# Shaping a minibinder to a mixed surface on a nucleoside deaminase

The site on this nucleoside deaminase from Allokutzneria posed a problem of mixed chemistry. Charged side chains and exposed loop backbone lay beside nonpolar patches on helices, so a binder had to cover greasy surface while compensating polar groups for the water it displaced.

Target sequence: MENRDAVRMLDVALAEARAGRAEGGIPIGAALFGADGELLGQGRNRRVQDDDASMHAETSAFRAAGRQRTYRGTTMVTTLSPCWYCSGLVRQFGITGLVVGESRTFAGQHEWLAEAGIEVVLLDDARCRELMSEFISTQPLLWNEDIGVD

Starting minibinder, 94 residues: SEKERIQRRLAEMLRELIDLARNAKTEEEKRRLLKLRLRYIKRKDEFNRRPGYGASSEELRRLKREFDRAFQEFLRRNKNNPEVYKMWAEVILE

Co-folded model of the target and the binder:
């Protein structure tokens, strides 16, 4: 996958993350793209908006894409490295590409996915880092809730 | 081999991270923990980008789990300390 294609995919996820922040939510966004580069679904973390801790950006995007006959050739893009839960979704359904906006805030399981043969592109995108930096400094308790710090 | 050398260096970083996460008390020590964590993430991601280079091993996975637990405990001890979160936010931008 070329970097400019990965950045174009990330722009969709970043827009979701920004919209989530504006709603008072956790600013993590995602999208699922088909084998021909078509946008299948997009979403954002909805812990706050839907009062539902299970609605991560990746699961929201996956749900929004609707039922697909196959996920081979698809790419999940996310603004932050995926946790175990969402990495398991990527692996379970055979999603073949993963674009990660940044992993400095949270280094999830993108390495485990790469070891499983998934094509991982890590962009270390400054915009994604800036968004999470602002969020953590201003809403640390909400971030702690999402990462299981009590 | 180069892979084994990289794995040993990552293991050394994780052992230092575990010690810092368990024992950091001063603001300087806490900032050092957060900066070293970032260096570990960057180093690991750099080597994982190389074709044919998976830098993981059973020892690295075990140490990573131990560090993740120690870091969670560090955050719990500091959950009411906004300076730690400001440090974290600053380090992310480096």
């Amino acid at each position: 996958m070329e970097n400019r294609d990965a950045v174009r995919m990330l722009d969709v996820a970043l827009a979701e993350a920004r919209a989530g922040r504006a709603e008072g939510g956790i600013p993590i966004g995602a999208a699922l793209f088909g084998a021909d580069g078509e946008l299948l679904g997009q979403g954002r973390n909805r812990r706050v908006q839907d009062d539902d801790a299970s609605m991560h950006a990746e699961t929201s995007a996956f749900r929004a894409a609707g039922r697909q006959r196959t996920y081979r050739g698809t790419t999940m893009v996310t603004t932050l490295s995926p946790c175990w839960y969402c990495s398991g979704l990527v692996r379970q359904f055979g999603i073949t590409g993963l674009v990660v906006g940044e992993s400095r805030t949270f280094a999830g399981q993108h390495e485990w996915l790469a070891e499983a043969g998934i094509e991982v592109v890590l962009l270390d995108d400054a915009r994604c880092r800036e968004l999470m930096s602002e969020f953590i400094s201003t809403q640390p308790l909400l971030w702690n809730e999402d990462i299981g710090v009590d | 081999s180069e892979k084994e050398r990289i794995q040993r260096r990552l293991a050394e970083m994780l052992r230092e991270l575990i010690d810092l996460a368990r024992n950091a008390k001063t603001e300087e020590e806490k900032r050092r923990l957060l900066k070293l964590r970032l260096r570990y993430i960057k180093r690991k991601d750099e080597f994982n980008r190389r074709p044919g280079y998976g830098a993981s091993s059973e020892e690295l996975r075990r140490l990573k789990r131990e560090f993740d637990r120690a870091f969670q405990e560090f955050l719990r001890r500091n959950k009411n300390n906004p300076e730690v979160y400001k440090m974290w936010a600053e380090v992310i931008l480096e």

All structures and binding effects here were computed, and would need confirming by experiment.

Initially, binder helix 2 lay against the target's Arg104 loop and Glu111, helix 3 reached the region around Val149, and helix 4 ran along the stretch from Arg129 to Asn144. Every residue numbered above 100 belongs to the target, and the others named here belong to the binder. Each mutant was made from the working design, meaning the best so far, and compared with it.

## 1. Lysine 42 to glutamine, isoleucine 92 to lysine

This mutant scored far below the starting design and could not be placed reliably on the target. Glutamine removed a positive charge near target Arg104, but lysine introduced another where Ile92 had nestled against Arg104, Thr105 and Arg129. A cation between arginines was the likelier problem, although the substitutions were not tested separately.

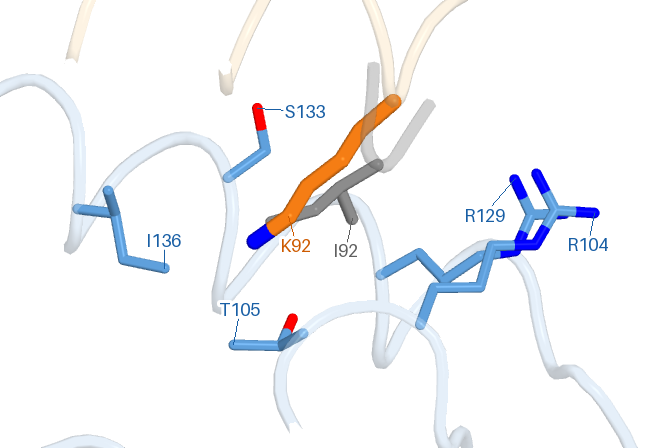
Isoleucine 92 to lysine, overlaid on the earlier pose near target Arg104, Thr105 and Arg129, with the old side chain gray, the new one orange and target residues blue. Here and below, any dashes link polar atoms that lie close in one sampled model; the description keeps to bonds found in a majority of the models.

## 2. Leucine 38 to tyrosine, leucine 93 to alanine

The result was a large predicted loss. Tyr38 kept leucine's contact with target Arg104 and added a hydrogen bond. However, Leu93 had rested against Glu130 and Ser133 with its backbone bonded to Arg129, whereas alanine only grazed that helix. The backbones of binder Ile92 and Glu94 also released Arg104, suggesting that the binder's tail had loosened.

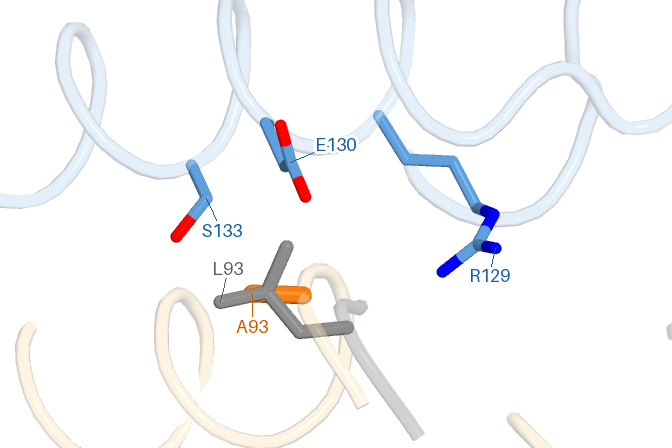
Leucine 93 to alanine beside target Arg129, Glu130 and Ser133.

## 3. Tyrosine 85 to leucine, glutamate 90 to leucine

The pair ranked worse than the working design. On helix 4, Tyr85 had covered target Ile136, Pro140 and Asn144 and hydrogen-bonded to Asn144. Leucine, shorter and without a hydroxyl, retained only Pro140. Position 90 merely brushed Ser133 in either form, making the missing ring the more plausible cause.

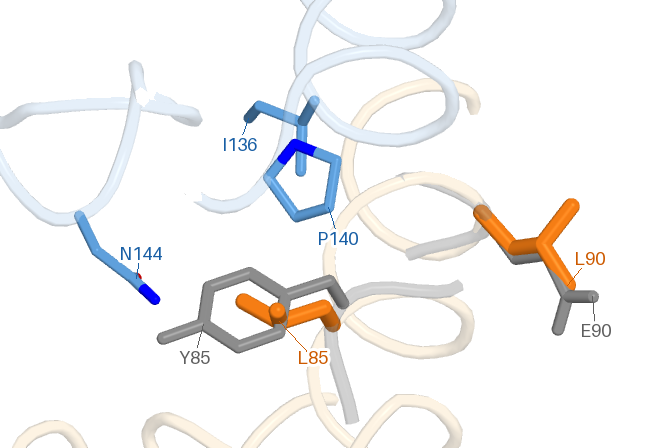
Tyrosine 85 to leucine and glutamate 90 to leucine, with target Ile136, Pro140 and Asn144.

## 4. Alanine 55 to serine, arginine 76 to valine

This mutant scored about level with the working design and was not kept. Valine settled against target Val149, which arginine had only skimmed, while loop position 55 stayed peripheral. Hydrogen bonds appeared elsewhere, including one from binder Ser56 to Glu111, but Arg49 lost its bond to the Leu122 backbone. These changes may have cancelled out.

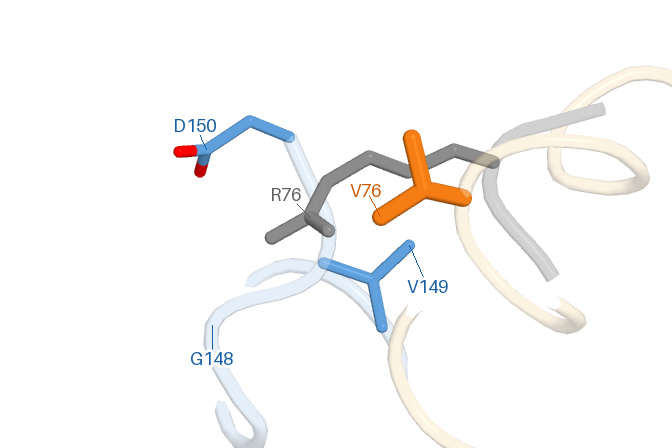
Arginine 76 to valine near target Gly148, Val149 and Asp150.

## 5. Lysine 42 to isoleucine, alanine 89 to arginine

The mutant was expected to be a weaker binder, despite shedding a like charge near target Arg104 and gaining a salt bridge from Arg89 to Glu130. Ala89 had sat against Ser133 and Ser137, and its backbone hydrogen bond to Ser133 disappeared. Arginine's bulk may have disturbed the close approach of the helices.

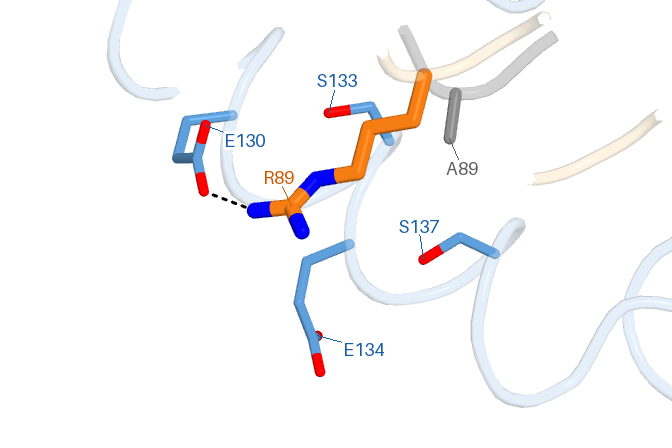
Alanine 89 to arginine among target Glu130, Ser133, Glu134 and Ser137.

## 6. Arginine 37 to isoleucine, tyrosine 85 to phenylalanine

These substitutions ranked far worse, leaving no trustworthy model of the complex. Arg37 on helix 2 had hydrogen-bonded to the backbone of target Arg104 and Thr105, which an isoleucine side chain cannot do. Phenylalanine preserved the ring at 85 but lacked a hydroxyl for Asn144. Either loss of polar chemistry could have contributed.

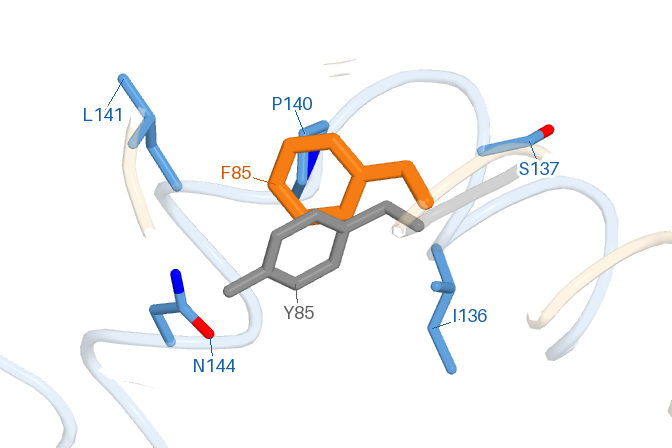
Tyrosine 85 to phenylalanine, superimposed on the earlier pose beside target Ile136, Pro140 and Asn144.

## 7. Aspartate 45 to methionine, alanine 89 to glycine

A large predicted loss followed, and the binding arrangement became uncertain. Asp45 on helix 2 had hydrogen-bonded to target Ser103 and His110 while touching Leu122, and methionine was poorly suited to that polar role. Glycine removed the methyl group facing Ser133 and Ser137, and may also have destabilized helix 4.

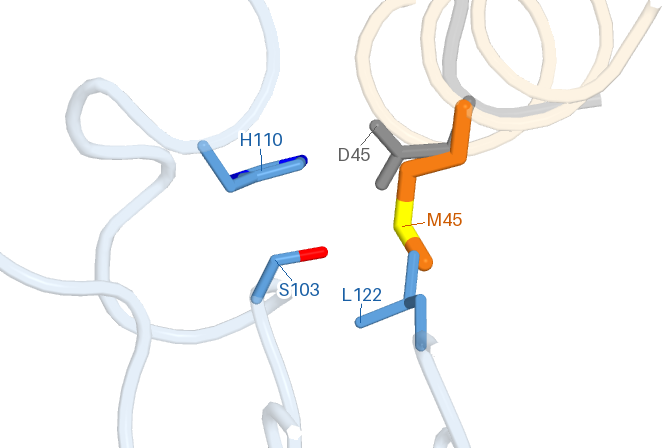
Aspartate 45 to methionine, overlaid on the earlier pose with target Ser103, His110 and Leu122.

## 8. Serine 56 to threonine, glutamine 72 to arginine

The ranking was essentially unchanged, so the starting design stayed. Thr56 hydrogen-bonded to target Glu115, which serine had scarcely reached, while binder Arg49 lost its bond to Leu122. Arg72 reproduced glutamine's hydrogen bond to the Ile147 backbone, suggesting that either donor could serve there.

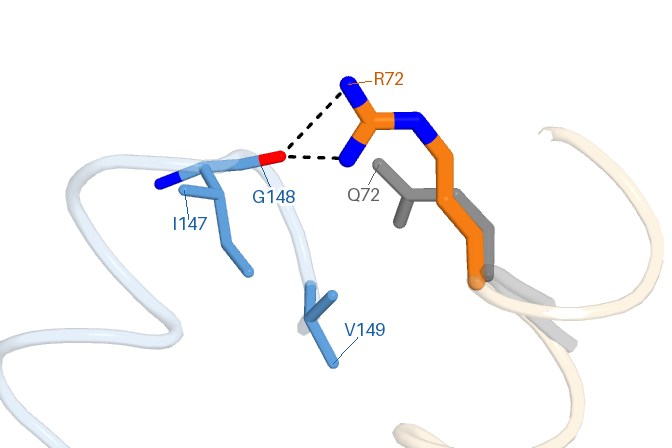
Glutamine 72 to arginine beside target Ile147, Gly148 and Val149.

## 9. Lysine 64 to valine, tryptophan 88 to methionine

This mutant scored below the working design. Trp88 had leaned against target Trp143, while Lys64 had made only glancing contact with Ala107. Neither replacement found a lasting partner. Since position 64 had little contact to lose, exchanging a broad, rigid ring for a flexible chain at 88 probably mattered more.

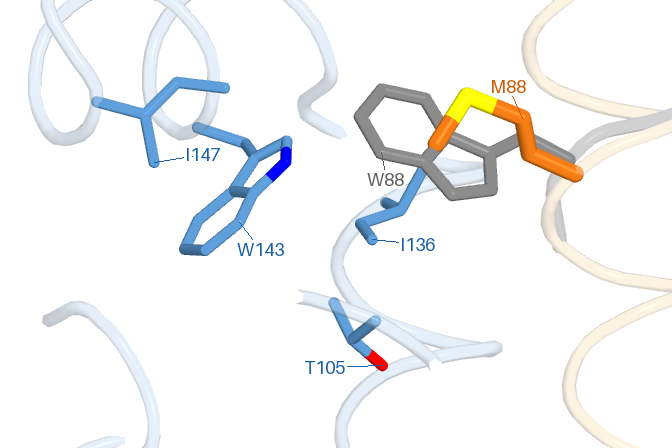
Tryptophan 88 to methionine near target Thr105, Ile136 and Trp143.

## 10. Leucine 38 to aspartate, aspartate 45 to asparagine

The pair was expected to be a much weaker binder, and no dependable placement emerged. Aspartate at 38 offered a charge complementary to target Arg104 but gave up leucine's nonpolar contact with it. Asparagine kept roughly the shape of Asp45 while altering its charge and its bonding options toward Ser103 and His110. Their effects could not be separated.

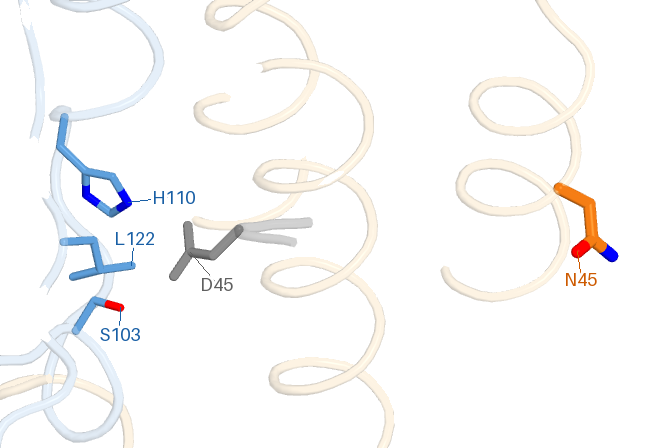
Aspartate 45 to asparagine, placed on the earlier pose near target Ser103, His110 and Leu122.

## 11. Lysine 42 to tryptophan, aspartate 45 to isoleucine

This combination ranked far worse, with its position on the target unresolved. Tryptophan replaced the like charge near target Arg104 with considerable bulk, and isoleucine could not supply aspartate's hydrogen bonds to Ser103 and His110. Hydrophobic groups on successive turns of helix 2 may have suited this polar patch poorly.

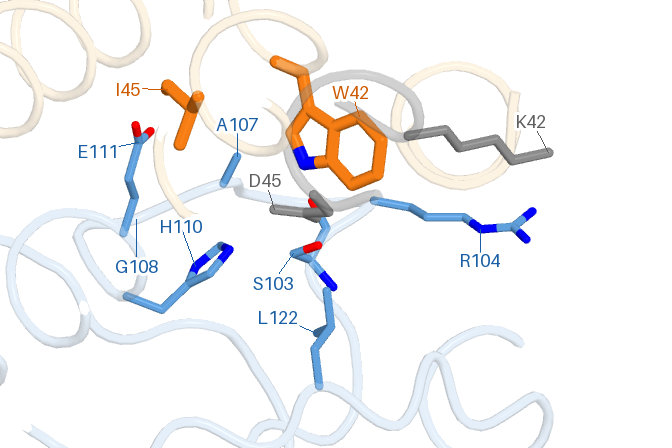
Aspartate 45 to isoleucine and lysine 42 to tryptophan, overlaid on the earlier pose near target Ser103, Arg104 and His110.

## 12. Arginine 37 to methionine, alanine 89 to arginine

The mutant scored far below the working design and gave no reliable complex. Methionine had much of arginine's reach but no donors for the backbone of target Arg104 and Thr105. Arg89, replacing the small residue facing Ser133, had accompanied a milder setback in mutant 5. That implicated the removal of Arg37, though position 42 also differed.

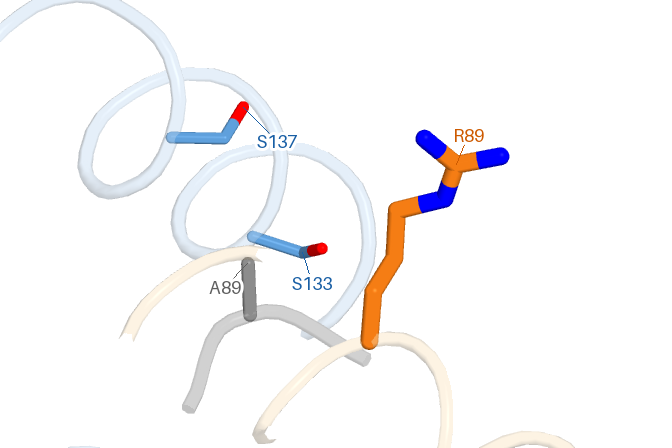
Alanine 89 to arginine, superimposed on the earlier pose beside target Ser133 and Ser137.

## 13. Lysine 42 to arginine, tryptophan 88 to phenylalanine

There was no clear predicted gain or loss, and the mutant was set aside. Arg42 preserved the like charge near target Arg104. Phe88 kept tryptophan's contact with Trp143 and added Thr105 and Ile136, so a smaller ring appeared to fit. Losses along helix 2, including Ile41 against Ala107, may have offset the extra contact.

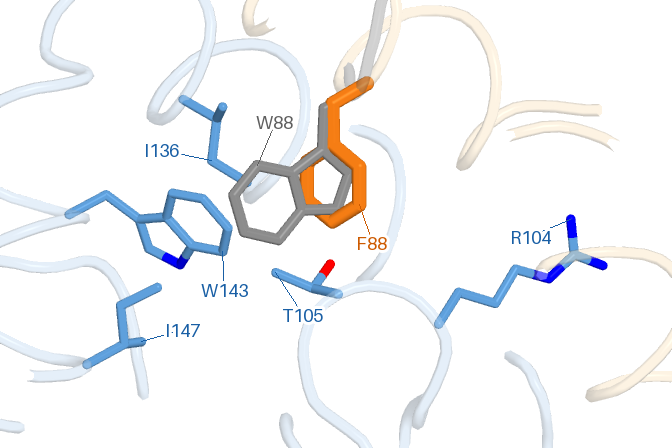
Tryptophan 88 to phenylalanine among target Thr105, Ile136 and Trp143.

## 14. Glutamine 72 to histidine, leucine 93 to asparagine

This mutant ranked better and became the working design. Where glutamine had bonded to the backbone of target Ile147, His72 bonded to that of Gly148 and lay against Gly148 and Val149. Asn93 exchanged leucine's contacts with Arg129, Glu130 and Ser133 for a hydrogen bond to Ser133, a reasonable match for that polar surface. Either substitution could have driven the improvement. Notably, it came even though binder Asp45 lost its bonds to Ser103 and His110.

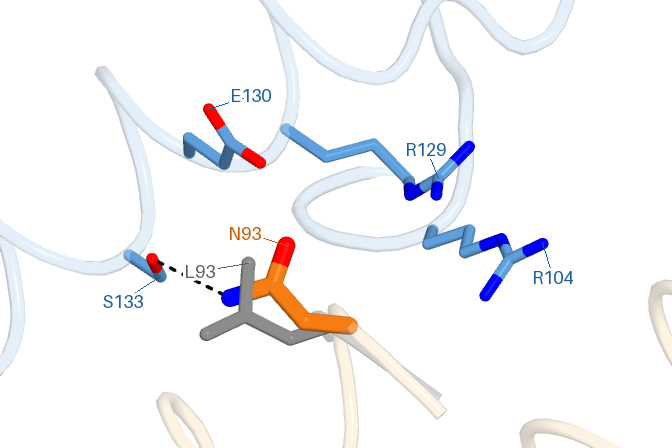
Leucine 93 to asparagine near target Arg129, Glu130 and Ser133.

## 15. Histidine 72 to tyrosine, tryptophan 88 to asparagine

Against the new working design, this was a large predicted loss. Tyr72 still touched target Val149 but lacked histidine's hydrogen bond to Gly148. Small, polar Asn88 gave up the Trp143 contact and found no other, while nearby binder Tyr85 lost its packing against Asn144. Both helices 3 and 4 therefore seemed less well seated.

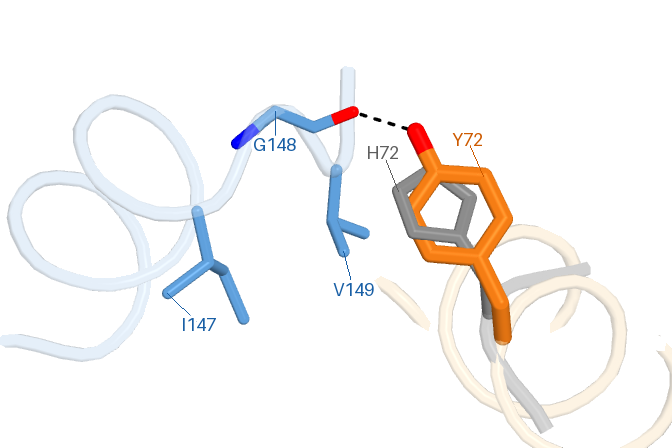
Histidine 72 to tyrosine beside target Ile147, Gly148 and Val149.

## 16. Proline 51 to phenylalanine, tryptophan 88 to phenylalanine

The mutant was expected to be a stronger binder, and both substitutions were carried forward. Phe88 traded target Trp143 for Thr105 and Ile136. Position 51 made no persistent target contact before or after, but nearby binder Tyr53 now settled against His110, Glu111 and Ala114. Removing proline from the end of helix 2 may have let the following loop rearrange. The neutral result with Phe88 in mutant 13 fitted that reading without proving it.

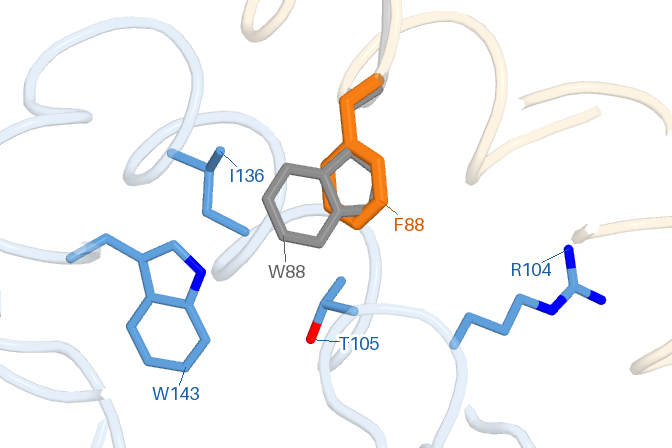
Tryptophan 88 to phenylalanine with target Arg104, Thr105, Ile136 and Trp143.

## 17. Asparagine 48 to aspartate, tyrosine 85 to valine

This pair scored below the working design and was dropped. Asn48 had hydrogen-bonded to target Glu111, whereas aspartate lost the contact, plausibly because the carboxylates repelled each other. Val85 kept only Pro140, surrendering Ile136 and Asn144 just as leucine had. Binder Tyr53 also shifted from Glu111 and Ala114 toward Leu122, and His72 lost its bond to Gly148.

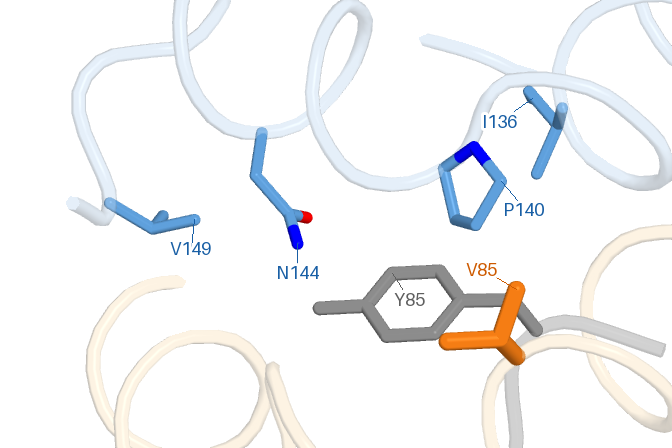
Tyrosine 85 to valine near target Ile136, Pro140 and Asn144.

## The resulting design and what the target favored

Mutant 16 was the best overall and ranked far better than the start. It carried proline 51 to phenylalanine, glutamine 72 to histidine, tryptophan 88 to phenylalanine and leucine 93 to asparagine.

Final sequence: SEKERIQRRLAEMLRELIDLARNAKTEEEKRRLLKLRLRYIKRKDEFNRRFGYGASSEELRRLKREFDRAFHEFLRRNKNNPEVYKMFAEVINE

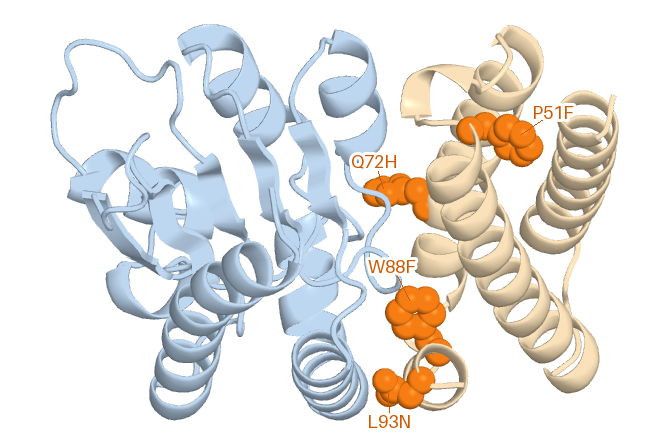
The final complex, with the target pale blue, the binder pale orange and side chains that differ from the start as orange spheres.

Because substitutions came in pairs, individual preferences remained inferences. On binder helix 4, the predictions favored tyrosine at 85 for target Ile136, Pro140 and Asn144, an aromatic ring at 88, alanine at 89 against Ser133, nonpolar isoleucine at 92 beside Arg104 and Thr105, and hydrogen-bonding asparagine at 93.

At the target's loops, the models favored backbone hydrogen bonds supported by packing. Binder Arg37, Leu38 and Ile41 held Arg104, while His72, Leu75 and Lys79 held Gly148 through Asp150. Target Glu111 was met by positive Lys44 and the donor Asn48, with the Tyr53 ring covering the adjacent surface.

The predictions disfavored nonaromatic residues at 85 or 88, nonpolar replacements for Arg37, arginine or glycine at 89, and like charges introduced at 48 or 92. Every replacement of Asp45 also accompanied a large predicted loss, which argued for keeping it, although the final contacts did not explain why.